The starting design was a nanobody modelled against a sensor domain-containing diguanylate cyclase from Aeromonas, lying across two helices and their neighbouring loops. Every gain, loss or tie in binding described here was computed rather than measured, as were the structures.

Target sequence: MNPQGEVTWLWDRGRVVDRDADGKPLRIMGSHIDITQRKAYEQRLAERANSDALTGLLNRQGFGKAFAQQQHDGAGALLFIDLDDFKGINDQLGHACGDQVLQQMAEWLRLIMPGSALCGRYGGDEFVVHLSRGVSSHALAELADALIGRMQSYVPRPGCSQRVGLSIGIALWEGASLSFRQALEVADQAMYEAKARGKRAWHLLRV

Starting nanobody, numbered sequentially rather than by an antibody scheme: QVQLVESGGGLVQPGRSLRLSCAASGYIFRFSYFAWYRQAPGKQRELVASISFDDYTDYADSVKGRFTISRDNGKNTVYLQMNSLKPEDTAVYYCNVGRFDYWGQGTQVTVSS

Predicted complex (target, then binder):
């Protein structure tokens, strides 16, 4: 029995004396209602502050906070992902289409990344992923190739010839303790190299 | 769209083995994060085993050393080898991909003396 949340307002020791607009108890005999609703409200505020509303991934603030809170055992990877020509998609196909591209990217990240990974939308067309364990450079290279290929074949709107590319910068470390800022600086440098090679590419830098 | 079909469940005696299969259709199978969950009657669904894009595996404590998750990318299939089965393993077993986005229909495993 979970005494918290929606089910707990029908407890055997309480009776409802008031309800909100959704029919949930506002006041039961005793103090349990106040605690439950306050905790739910605080949780919703934290989720809004730390999550991107469009994609459901962590936002910039939430990602940095989650990274700082994780236990780091000296190995990890940070992928910094940028959608090539995303402004062009918005300008030519409309912001609704651009939003669908972002949501599609988020869905692919959810399909691929383990539950322990941090996934975030860091900017308008930028995504960030952190793996808090060792991963081989070969596995990361294969993943990056697959993501780039998948976005290259993605059709933003039926009948459209326009495509969105991905540039991916990867920071990989072992035996080191990096702050998020340090890891992102390395991944951003790798991203610069990927773009210098003509975009739709990845580059990996070891720390 | 990803579709998942589990098979291989059944009724077995304690100490025996079963191999569950999850046939996946869809496109990012090789790199997808797969998990097996189970749900016993009256209980919440719980994680049993998972396998990441780089073949890193993780297991619930209750099944470590007895269960093995694996995948065959050529067949788009994920497996759960269940050895030394116990009555406590009785549950409906579900294949999952996408951090809860896609679920199979489940396959019943019953371990009964």

Binder F31 in CDR1 and F53 in CDR2 covered a hydrophobic patch around target I112 and L143. Binder Y33, V97 and Y102 gathered around target L111, while binder D54 and D101 formed salt bridges with target R133 and R110, respectively. This design was the first template, the best design so far, from which each variant was made and against which it was judged.

The first variant combined D54->P and Y56->S in CDR2. D54 had paired with target R133 and touched V135, and Y56 had rested against the same arginine. The variant ranked far lower and could not be placed reliably on the target. Loss of the salt bridge, loss of aromatic packing or proline's constraint on the loop could each have contributed.

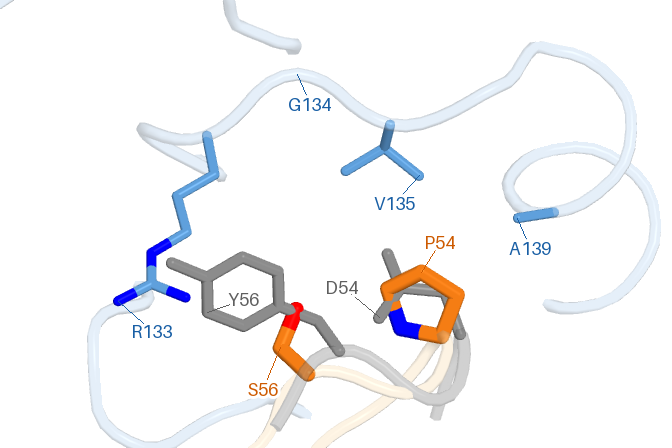
D54->P and Y56->S, with old side chains in gray, new ones in orange, and target R133, G134, V135 and A139 in blue. These views use one predicted model apiece and draw its polar contacts as dashes; the description keeps to bonds found in a majority of the models.

Also in CDR2, S52->N was paired with D55->G. S52 had grazed target P114 and R133, whereas D55 had no lasting contact. This was a much poorer predicted binder, with no dependable pose. Since little direct contact was at stake, one or both substitutions may have altered the loop's shape.

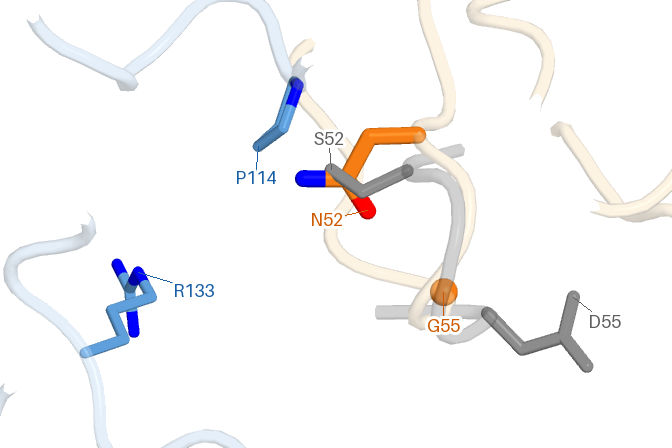
S52->N and D55->G, shown with target P114 and R133.

Y33->F removed a hydroxyl from a CDR1 residue that packed against target M113 and P114 and made a backbone-to-backbone hydrogen bond with L111. The ranking hardly moved, and the template kept tyrosine. Phenylalanine preserved all these contacts, suggesting that the hydroxyl added little.

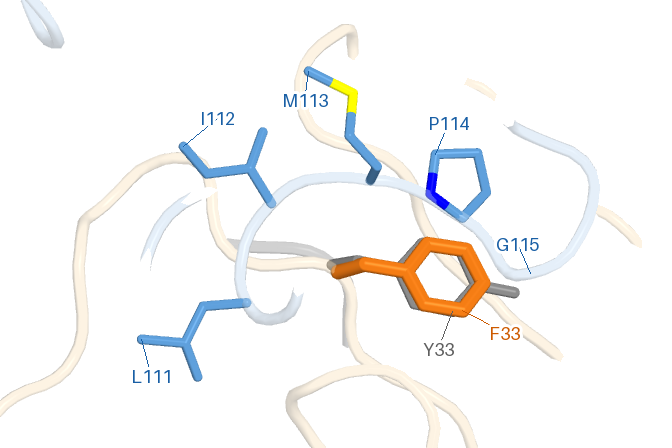
Y33->F beside target residues L111 through G115.

In CDR3, G98->Y replaced a glycine that lightly touched target R110 and L111. The variant ranked far below the template, and its placement was uncertain. There may have been no room for a side chain, or the loop may have needed a backbone conformation that glycine adopts most easily.

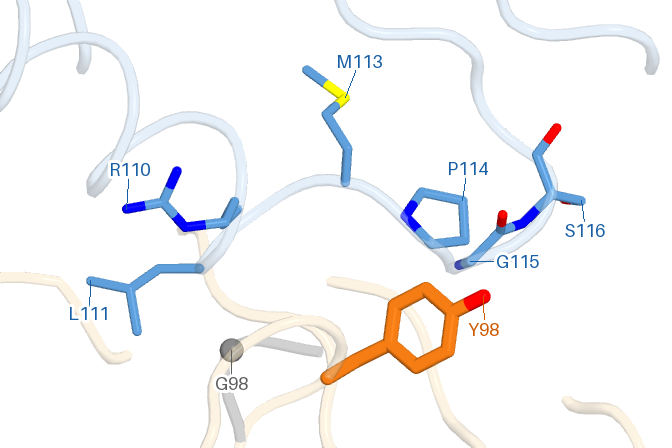
G98->Y laid onto the template's pose, with target R110, L111 and M113 through S116.

R30->Q took the charge from a CDR1 residue in only marginal contact with target E142. The result was a far poorer predicted binder that lacked a reliable pose. So slight a contact did not explain so large a loss.

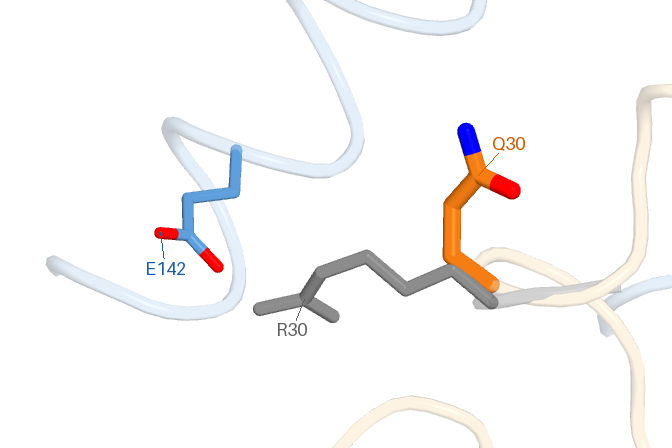
R30->Q superimposed on the template's pose, with target E142.

Nearby, S32->M lengthened a CDR1 side chain that brushed target L111 and I112. This variant ranked higher and became the template. M32 still touched those residues only lightly, but binder V2 in the framework now packed against L111. Methionine may have suited the nonpolar surroundings better than serine and helped neighbouring residues settle.

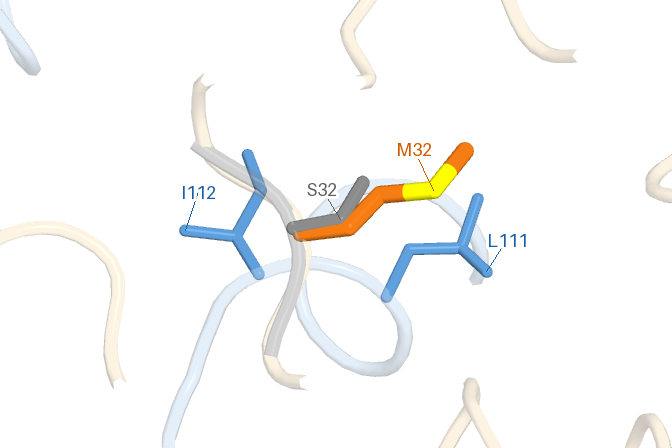
S32->M next to target L111 and I112.

D101->E extended the CDR3 acid that paired with target R110. Predicted binding was essentially unchanged, so D101 stayed. Glutamate formed the same salt bridge, presumably because the flexible arginine could reach an acid of either length.

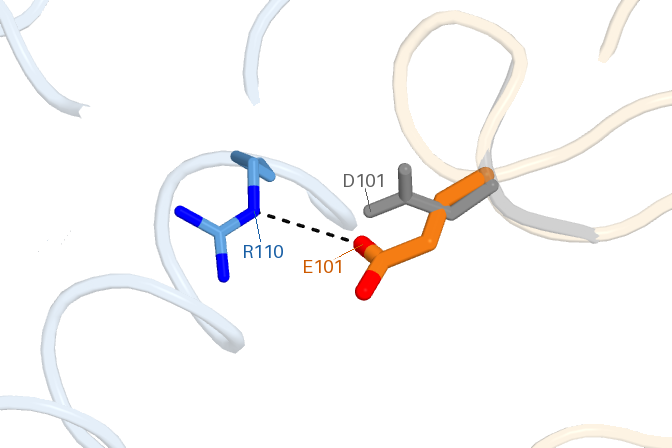
D101->E with target R110.

G98->E put an acid at the CDR3 position that skimmed target R110 and L111. It ranked much lower, and no convincing arrangement of the complex emerged. Any attraction to R110 was apparently outweighed by crowding or by the loss of glycine's backbone freedom.

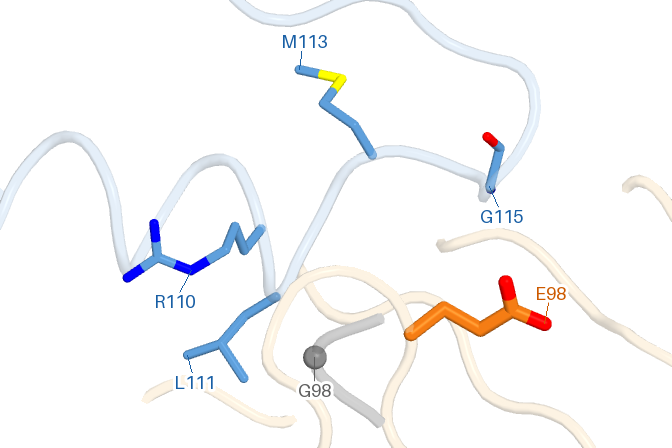
G98->E overlaid on the template's pose, with target R110, L111, M113 and G115.

G98->W placed a broad aromatic ring at that same site beside target R110 and L111. It too was a far poorer predicted binder, without a trustworthy pose. With tyrosine, glutamate and tryptophan faring alike, the likely requirement was glycine's small size or flexibility.

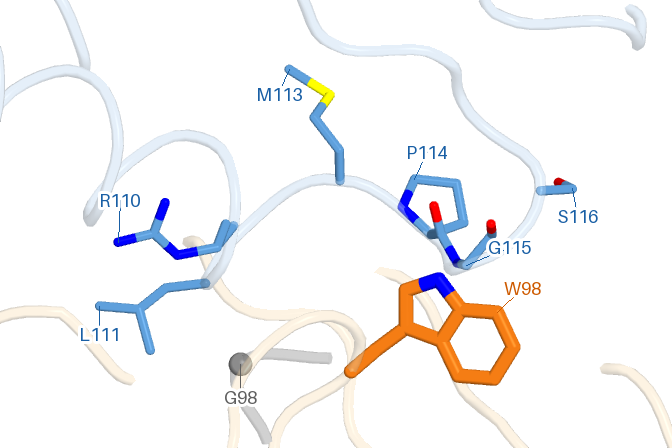
G98->W laid onto the template's pose, with target R110, L111 and M113 through S116.

The next variant joined M32->G and Y33->R in CDR1. M32 had lain at the edge of target L111 and I112, while Y33 had bonded to the L111 backbone and packed against M113 and P114. The pair ranked far lower and left the binding position unresolved. Glycine may have loosened the loop, or arginine may have suited the nonpolar surface poorly, but their effects could not be separated.

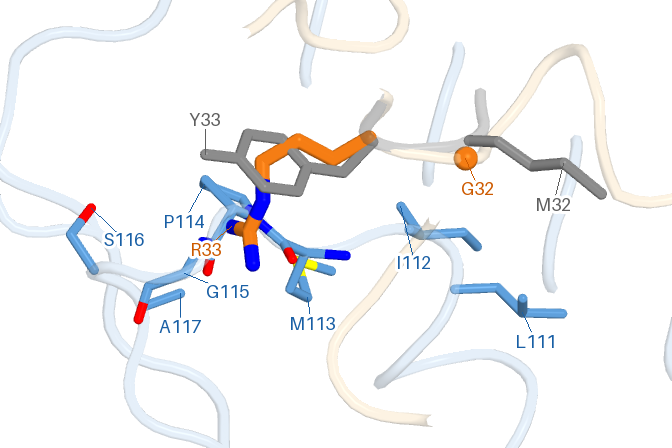
M32->G and Y33->R superimposed on the template's pose, with target L111 through A117.

S52->E and F53->R were made together in CDR2. In the current template, S52 hydrogen-bonded to target R133, and F53 lay against I112, P114, L131, V135, A139 and L143. The ranking fell steeply, and the variant could not be positioned with confidence. Putting a charge into that hydrophobic patch was a plausible cause, although the glutamate may also have contributed.

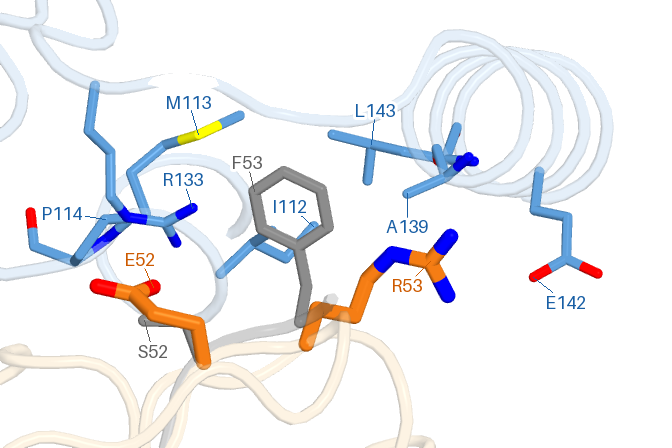
S52->E and F53->R overlaid on the template's pose, with target residues including I112, P114, R133, A139 and L143.

Y27->Q exchanged a CDR1 ring that leaned on target R150 for an amide. The variant ranked about level with the template and was not adopted. Glutamine still packed against R150 and also hydrogen-bonded to it, perhaps making up for the missing ring.

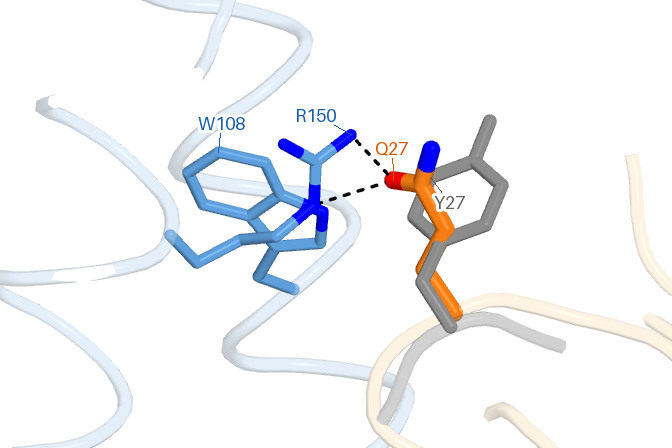
Y27->Q with target W108 and R150.

R30->N shortened and neutralized the CDR1 arginine, which in this template formed a salt bridge with target E142. It was about as good a predicted binder, and R30 was retained. N30 made no persistent target contact, while binder R99 gained a hydrogen bond to the backbone of target M113. The salt bridge therefore seemed dispensable here, and lost charge alone was an unlikely explanation for the glutamine result on the earlier template.

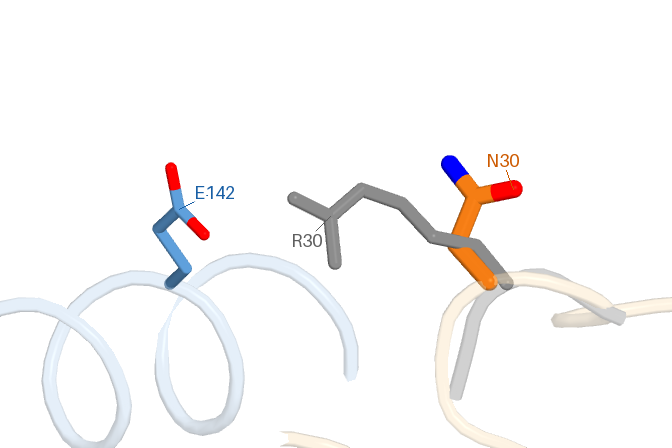
R30->N with target E142.

D58->E in CDR2 was combined with F100->N in CDR3. Neither original residue had steady contact with the target. The variant ranked higher, and both substitutions passed into the template. The new residues also stayed clear of the target, so the contacts did not explain the gain, and neither substitution could be credited alone.

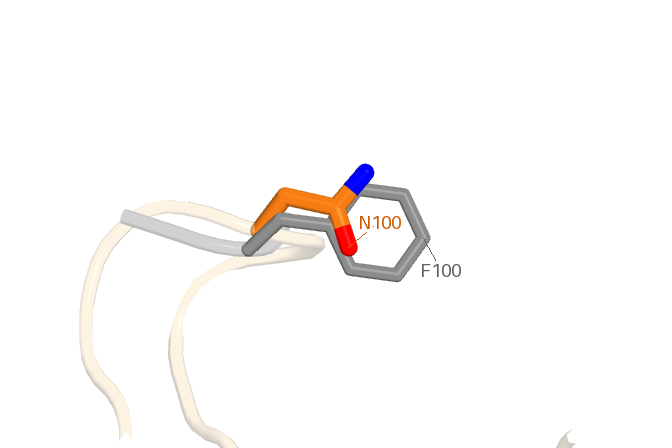
F100->N, with no target residue near enough to be drawn.

Y56->A removed the CDR2 ring that rested against target R133. The ranking held roughly steady, and the template kept Y56. Alanine scarcely reached R133, implying that this packing mattered little. That pointed toward D54->P as the cause of the first variant's loss, although serine at position 56 was never tested alone.

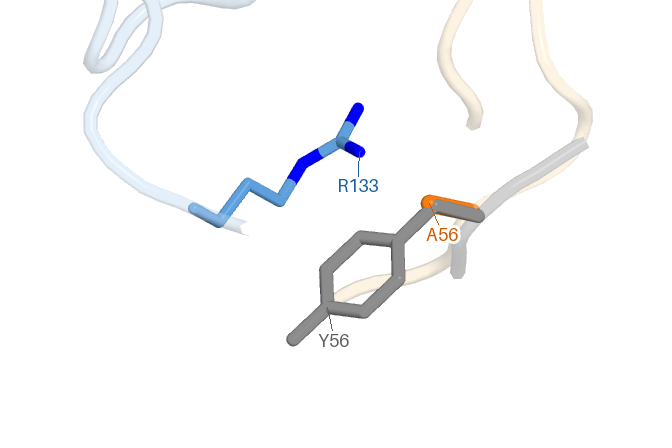
Y56->A beside target R133.

The best design overall carried S32->M, D58->E and F100->N. It ranked far higher than the starting design, and its interface was predicted with confidence.

Final sequence: QVQLVESGGGLVQPGRSLRLSCAASGYIFRFMYFAWYRQAPGKQRELVASISFDDYTEYADSVKGRFTISRDNGKNTVYLQMNSLKPEDTAVYYCNVGRNDYWGQGTQVTVSS

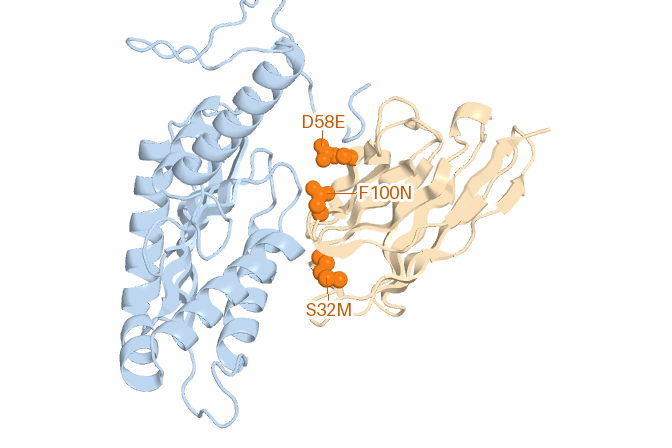
The final complex, with the target in pale blue, the binder in pale orange and the side chains that differ from the start as orange spheres.

For this target, the predictions favored a hydrophobic centre flanked by salt bridges. Aromatic side chains at binder positions 31 and 53 covered the patch around target I112 and L143. At position 33, either tyrosine or phenylalanine lay against target M113 and P114, with the backbone bonded to L111. Binder V2, I28, M32, V97 and Y102 surrounded that leucine, and methionine was preferred to serine at 32. Acids at binder 54 and 101 met target R133 and R110, with either aspartate or glutamate serving at 101.

The models tolerated glutamine at binder 27, asparagine at 30 and alanine at 56, and favored E58 with N100 outside the contact surface. They argued against replacing G98 with a large or charged residue and, for unclear reasons, against glutamine at 30. They also disfavored the paired changes that brought proline or glycine into CDR2, or that put arginine in place of the ring at 33 or 53.